# An antibody interface on a DUF952 domain-containing protein

The surface covered on this DUF952 domain-containing protein comprises an acidic helix near the N-terminus, the loop and short helix that follow it, and a separate loop bearing both charged and hydrophobic side chains. The binder is an antibody Fv, whose residues are labelled HC (heavy chain) or LC (light chain) and numbered sequentially along each chain. All structures here are models, and every effect on binding is predicted from them rather than measured.

Target: MTTVVHVAIADDWEAAANIGEYGVSTRGVSVDEAGYVAAVGPAGVQGVLDARYGDIRFAVVVVLLDREALEAGGVVVRADERGGFAIEGAIPLGGAEVLRVVPVERIGGRLRAPSVLD

Starting Fv, the initial lead: VH: EVQLVESGGGLVQPGGSLRLSCAASGFTFSKYAMNWVRQAPGKGLEWVSYISKSGKFLYYADSVKGRFTISRDNAKNSLYLQMNSLRAEDTAVYYCARLDSTRYLLISYRKQSYWGQGTLVTVSS VL: DIVMTQSPLSLPVTPGEPASISCRSSQSLRYNKSNYLLDWYLQKPGQSPQLLIYLASNRASGVPDRFSGSGSGTDFTLKISRVEAEDVGVYYCMQDYNGYTFGQGTRLEIK

Modelled complex:
């Protein structure tokens, strides 16, 4: 099982449950513009938080996804050479694709990747 | 019909405490994030606090952080704001508001915004 | 810390004439190619705020088509093509790109 991780604004993630699927690529970029939902391996999460979310006022979550479950459900997941992933479609909610949703805490003014990511 | 009804406002001395309530009806309260927004007399709107639909995610304006606590009871369709260490500059009408997120509207149909009538908090010696 | 700056702060208008209100953000509110996370609210005298425009240019339900929004990036405009007496009140722009920030308000008055 390969875990890929999406960083999300908590409100966007929670609102997606009203619809049954989630379609935000990254902060300020929709899936329809990018063509994918952006993800990284667990080790890359801190880099994304630092690069894109340092000034965020909204609550942030990390969403742990099962790559094989996404692919079995028909969503293409492409790896890039820099340890990132492109999830080429909206993430279905309510199935086996979503492993965990974990809040990101701000410690000393910095968003910190949750320790559960190992 | 969506209704949001605030209560609990009143006159309080500086350093005092007050608890605001908001009763929600006409929608599934547990499906929506909620906000408090205030308006000082003769002034503009200022966002105060947010709580996610589950109650797991909270955030506050810098001006109230550490003094105010937002909470909700989804079983009672109620939103709360506990206000401690009140200051004169906290004097305002406080609105309970459902401010739907626009970041996912490409998947959703239309943005909605619902506000109560407000409750006045006066902080004065 | 996105600052929203409205202009003018006071807008006297003759009924039947157009009105235009400017809102500038301290950083881009771009959500996607066509959409910006900028709303307009109207607060009529003695009332709670009501949503007029969302995503910079979409009219909320029940809003007359004399109201229109436009703009991109950091610069946004609300226009009223023919001001009516019922349009009196304070107009606020609001961003929810990062946190929630209202502009100072523009008071529209009939002169």

## CDR-H2 and CDR-L3

HC p.Phe57Asn + LC p.Tyr100Ser is predicted to be strongly deleterious. In the starting design, HC Phe57 lies across target Ala10, Glu14, Ala59, Val61 and Pro103, while LC Tyr100 rests against target Phe58. The variant cannot be placed reliably on the target. Small polar side chains probably leave these largely nonpolar patches uncovered, although either mutation could be responsible.

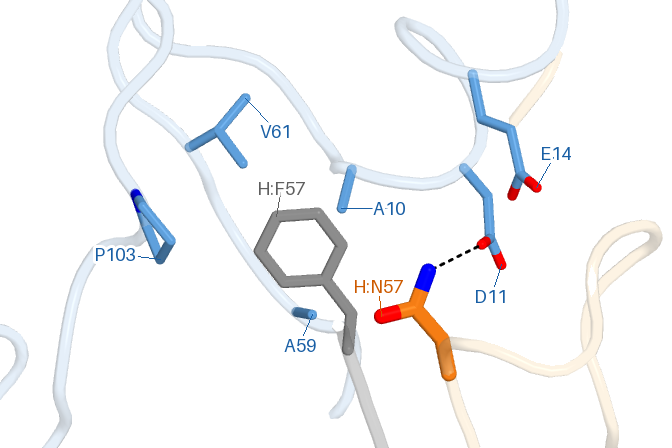
HC p.Phe57Asn near target Ala10, Glu14, Ala59 and Val61, with the old side chain gray, the new one orange and target residues blue. Each close-up shows one of several predicted models, with close polar atoms joined by dashes; the text counts only contacts that most of the models share.

Computed binding also falls steeply with LC p.Tyr97Val + p.Asn98Ala, again leaving no dependable pose. LC Tyr97 only grazes the target, whereas LC Asn98 hydrogen-bonds to the backbone of target Asp55 and Arg57 and nestles against Ile56 and Arg57. Alanine lacks a side-chain amide, making position 98 the likelier, but unproven, cause.

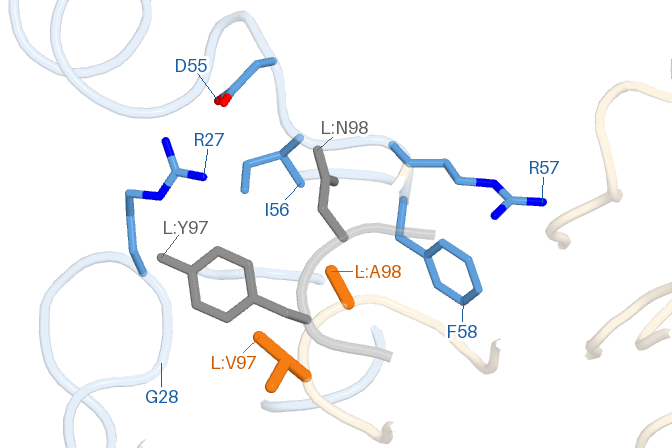
LC p.Tyr97Val + p.Asn98Ala near target Arg27 and Asp55 to Phe58.

HC p.Lys53Gln + p.Arg110Tyr is a better predicted binder and becomes the current lead. Glutamine retains the lysine's contacts with target Glu14, including the hydrogen bonds involving backbone atoms, and HC Lys31 now touches target Asn18. Neither residue at HC position 110 engages the target consistently. These small changes do not clearly explain the gain.

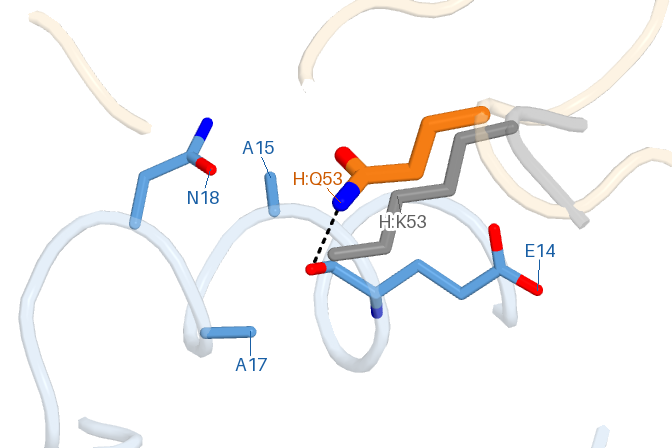
HC p.Lys53Gln beside target Glu14, Ala15 and Asn18.

On this new background, LC p.Asn98Trp is computed to be highly unfavorable. The asparagine's bonds to the backbone of target Asp55 and Arg57 give way to an uncertain pose. A bulky indole presumably cannot reproduce the amide's close polar fit.

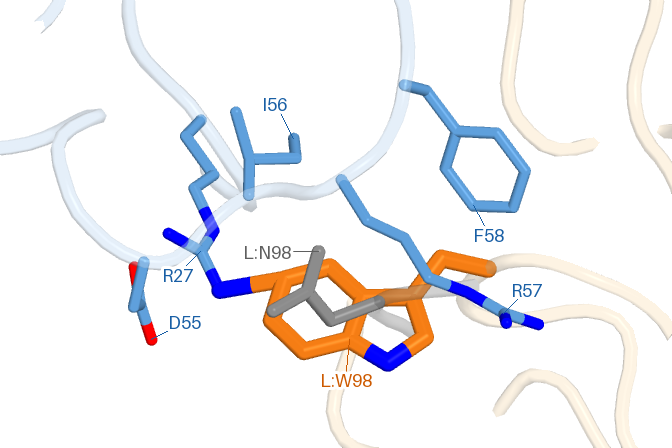
LC p.Asn98Trp beside target Asp55, Ile56, Arg57 and Phe58.

## The light-chain loops

With LC p.Arg30Gln + p.Asp96Ser, computed binding goes down. Neutral glutamine gives up the salt bridge from LC Arg30 to target Glu33, while LC position 96 remains marginal to target Phe58. HC contacts with target Asn18 and Ile19 also lapse, despite gains at Asp55 and Ala59. The lost charge pair is a plausible contributor.

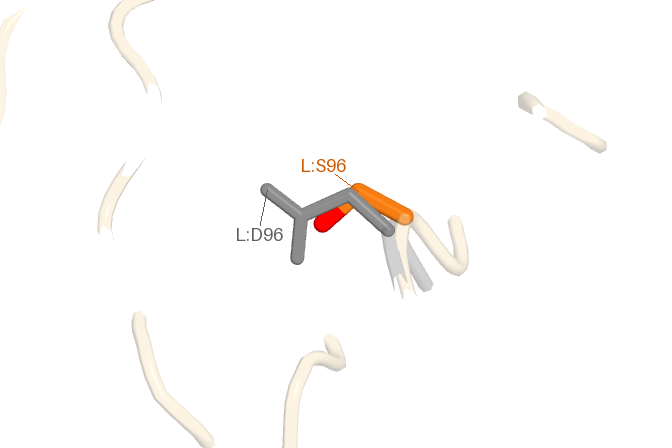
LC p.Asp96Ser, with no target residue close enough to be drawn.

LC p.Asn98Met is predicted to be very harmful and yields no trustworthy pose. Methionine is flexible but cannot replace the amide's hydrogen bonds to the backbone of target Asp55 and Arg57. Taken with alanine and tryptophan, this suggests that the site needs polar bonding that nonpolar side chains cannot supply, whatever their size.

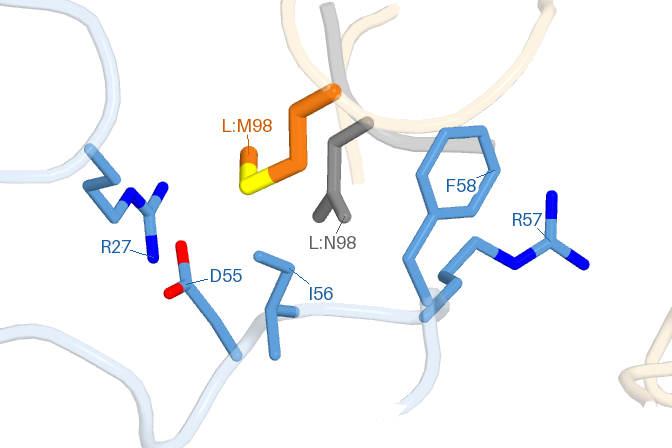
LC p.Asn98Met beside target Asp55, Ile56, Arg57 and Phe58.

LC p.Tyr31Lys + p.Asp96Gly is a poorer predicted binder than the current lead. The tyrosine lies against target Gly28, but lysine merely brushes Gly28 to Ser30; position 96 stays peripheral. Farther away, HC Arg103 loses its salt bridge to target Asp12, and HC Tyr104 leaves Ala16 and Ile19. Lost ring packing or a more flexible CDR-L3 could underlie these changes.

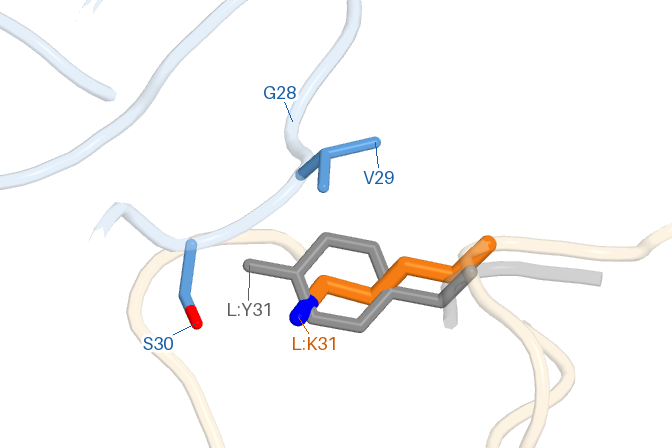
LC p.Tyr31Lys near target Gly28, Val29 and Ser30.

## The heavy-chain loops

HC p.Phe57Tyr is predicted to be beneficial and is carried forward. The ring still covers target Ala10, Glu14, Ala59 and Val61, though no longer Pro103. In CDR-H3, HC Tyr104 gains a backbone-to-backbone hydrogen bond with target Gly23, and HC Leu106 reaches Glu21 and Tyr22, while contacts made by HC Ile107 and LC Tyr31 fade. The added hydroxyl has no evident bonding partner, so its benefit may be indirect.

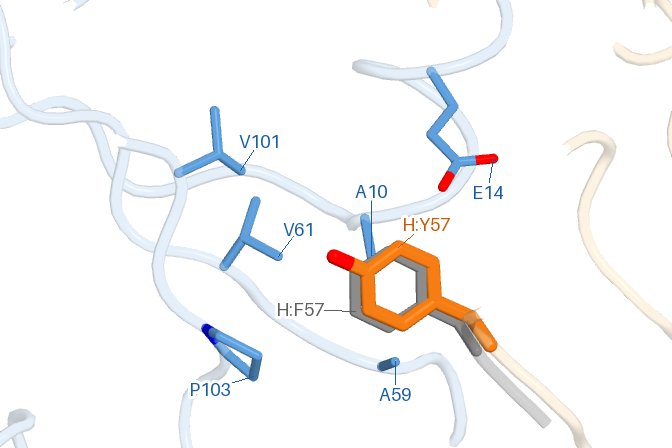
HC p.Phe57Tyr against target Ala10, Glu14, Ala59 and Val61.

The CDR-H3 pair HC p.Arg103Asn + p.Tyr104Trp is computed to be unfavorable. HC Arg103 forms salt bridges with target Asp11 and Asp12, which the short, neutral asparagine cannot maintain. The pose shifts, and the tryptophan leaves target Asp12, Ala15 and Ala16, reaching Glu21, Val31 and Ala90 and hydrogen-bonding to Asp32. These new contacts apparently do not compensate for the looser hold on the acidic helix.

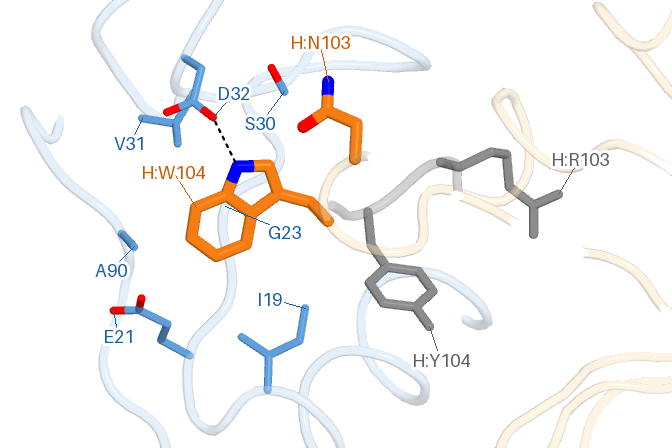
HC p.Arg103Asn + p.Tyr104Trp near target Ile19, Glu21, Gly23, Val31, Asp32 and Ala90.

## CDR-L1 and the heavy-chain contacts

Computed binding goes up with LC p.Tyr31Gln + p.Asn32Asp, which becomes the current lead. Previously, the tyrosine lay against target Ser30 and the asparagine made only glancing contacts. Now LC Gln31 meets target Arg27 and hydrogen-bonds to both the side chain and backbone of Arg52, while LC Asp32 forms a salt bridge with Arg52. An amide and a carboxylate suit this basic patch, and seem to outweigh the loss of some CDR-H3 contacts.

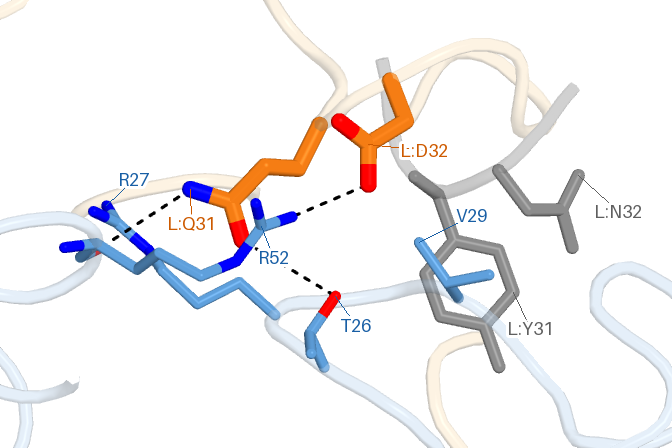
LC p.Tyr31Gln + p.Asn32Asp near target Arg27, Val29 and Arg52, with the old binder superposed on the new pose.

HC p.Tyr50Leu + LC p.Asp32Arg is a much poorer predicted binder. Leucine cannot preserve the hydrogen bond from HC Tyr50 to target Asp11. The charge reversal removes the salt bridge to target Arg52, from which LC Gln31 also detaches, perhaps because the arginines repel. Both chains lose polar contacts, so the penalty cannot be assigned to one mutation.

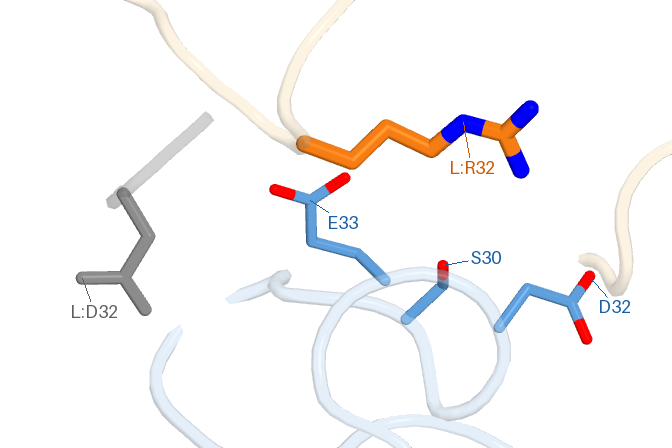
LC p.Asp32Arg near target Ser30, Asp32 and Glu33, with the old binder superposed on the new pose.

HC p.Lys31Asp + p.Leu105Trp is predicted to be helpful, and both mutations enter the current lead. HC Leu105 has no persistent partner, whereas tryptophan spreads over target Glu21, Tyr22, Gly23, Ser30, Val31 and Ala90. HC Asp31 largely relinquishes the lysine's contact with target Asn18, including a backbone hydrogen bond, and LC Gln31 keeps only its side-chain bond to Arg52. Burial of the broad indole is the most plausible source of the gain, though it is not tested alone.

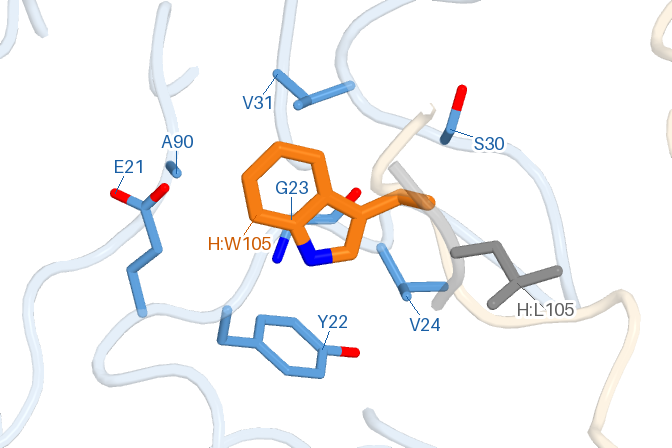
HC p.Leu105Trp against target Glu21 to Val24, Ser30, Val31 and Ala90.

The reversion LC p.Gln31Tyr lowers computed binding. Tyrosine settles against target Gly28, abandoning the glutamine's contact with Arg27 and hydrogen bond to Arg52. The return of the salt bridge between LC Arg30 and target Glu33 does not make up the difference. This single mutation supports a contribution from glutamine itself, at least beside LC Asp32.

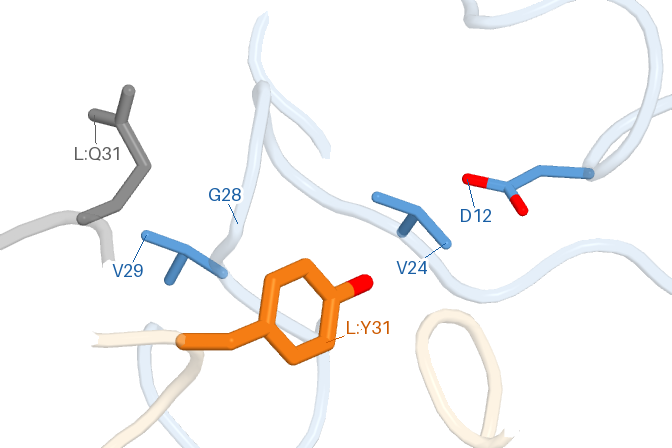
LC p.Gln31Tyr near target Val24, Gly28 and Val29, with the old binder superposed on the new pose.

HC p.Tyr59Trp + LC p.Tyr97Trp is predicted to be severely deleterious. HC Tyr59 hydrogen-bonds to target Asp11 and the backbone of Ala59 while leaning on Phe58; tryptophan loses all of this and only skims Arg57. LC position 97 keeps its contact with target Arg27. The damage therefore probably arises at HC position 59, where the larger ring lacks the tyrosine hydroxyl.

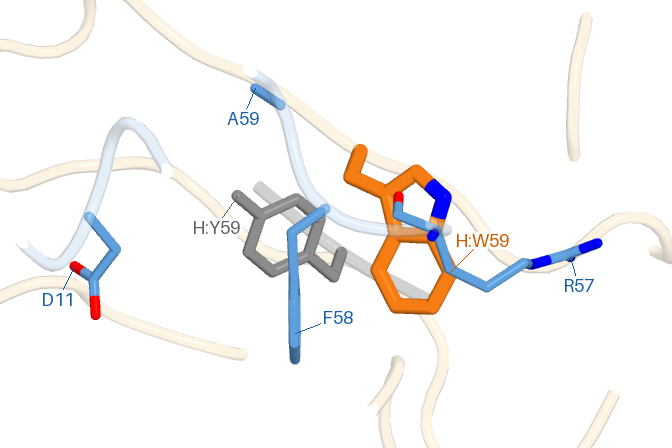
HC p.Tyr59Trp near target Asp11, Arg57, Phe58 and Ala59.

## The interface as a whole

The best design carries HC p.Lys31Asp + p.Lys53Gln + p.Phe57Tyr + p.Leu105Trp + p.Arg110Tyr and LC p.Tyr31Gln + p.Asn32Asp. It is a far better predicted binder than the starting Fv, with a confidently modelled interface.

Final Fv: VH: EVQLVESGGGLVQPGGSLRLSCAASGFTFSDYAMNWVRQAPGKGLEWVSYISQSGKYLYYADSVKGRFTISRDNAKNSLYLQMNSLRAEDTAVYYCARLDSTRYWLISYYKQSYWGQGTLVTVSS VL: DIVMTQSPLSLPVTPGEPASISCRSSQSLRQDKSNYLLDWYLQKPGQSPQLLIYLASNRASGVPDRFSGSGSGTDFTLKISRVEAEDVGVYYCMQDYNGYTFGQGTRLEIK

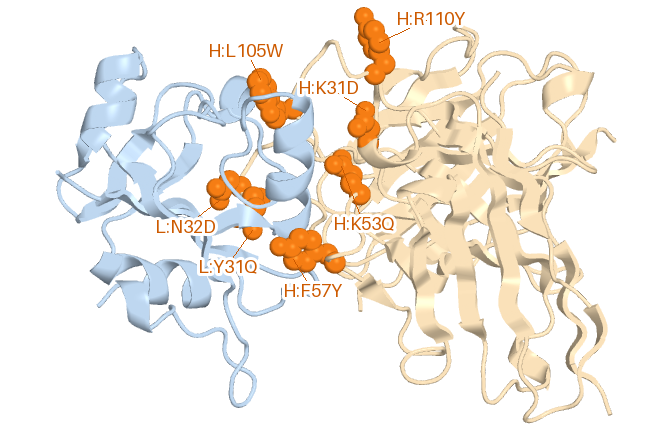
The final complex, with the target pale blue, the binder pale orange and side chains that differ from the start shown as orange spheres.

The predictions favor a binder that meets target Asp11 and Asp12 with arginine at HC 103, supported at Asp11 by tyrosine hydroxyls at HC 50 and 59. They favor aromatic cover of the adjoining surfaces: HC Tyr57 over target Ala10 and Ala59, HC Trp105 between target Tyr22, Val31 and Ala90, and LC Tyr100 against target Phe58. Target Arg52 is best served by LC Gln31 and Asp32, and the backbone at target Asp55 and Arg57 by the compact amide of LC Asn98.

Single mutations most directly support HC Tyr57, LC Gln31 and LC Asn98; the other preferences rest on paired changes. The predictions argue against nonpolar residues at LC 98, positive charge at LC 32, small polar replacements for the contacting rings, and added bulk that costs an existing hydrogen bond.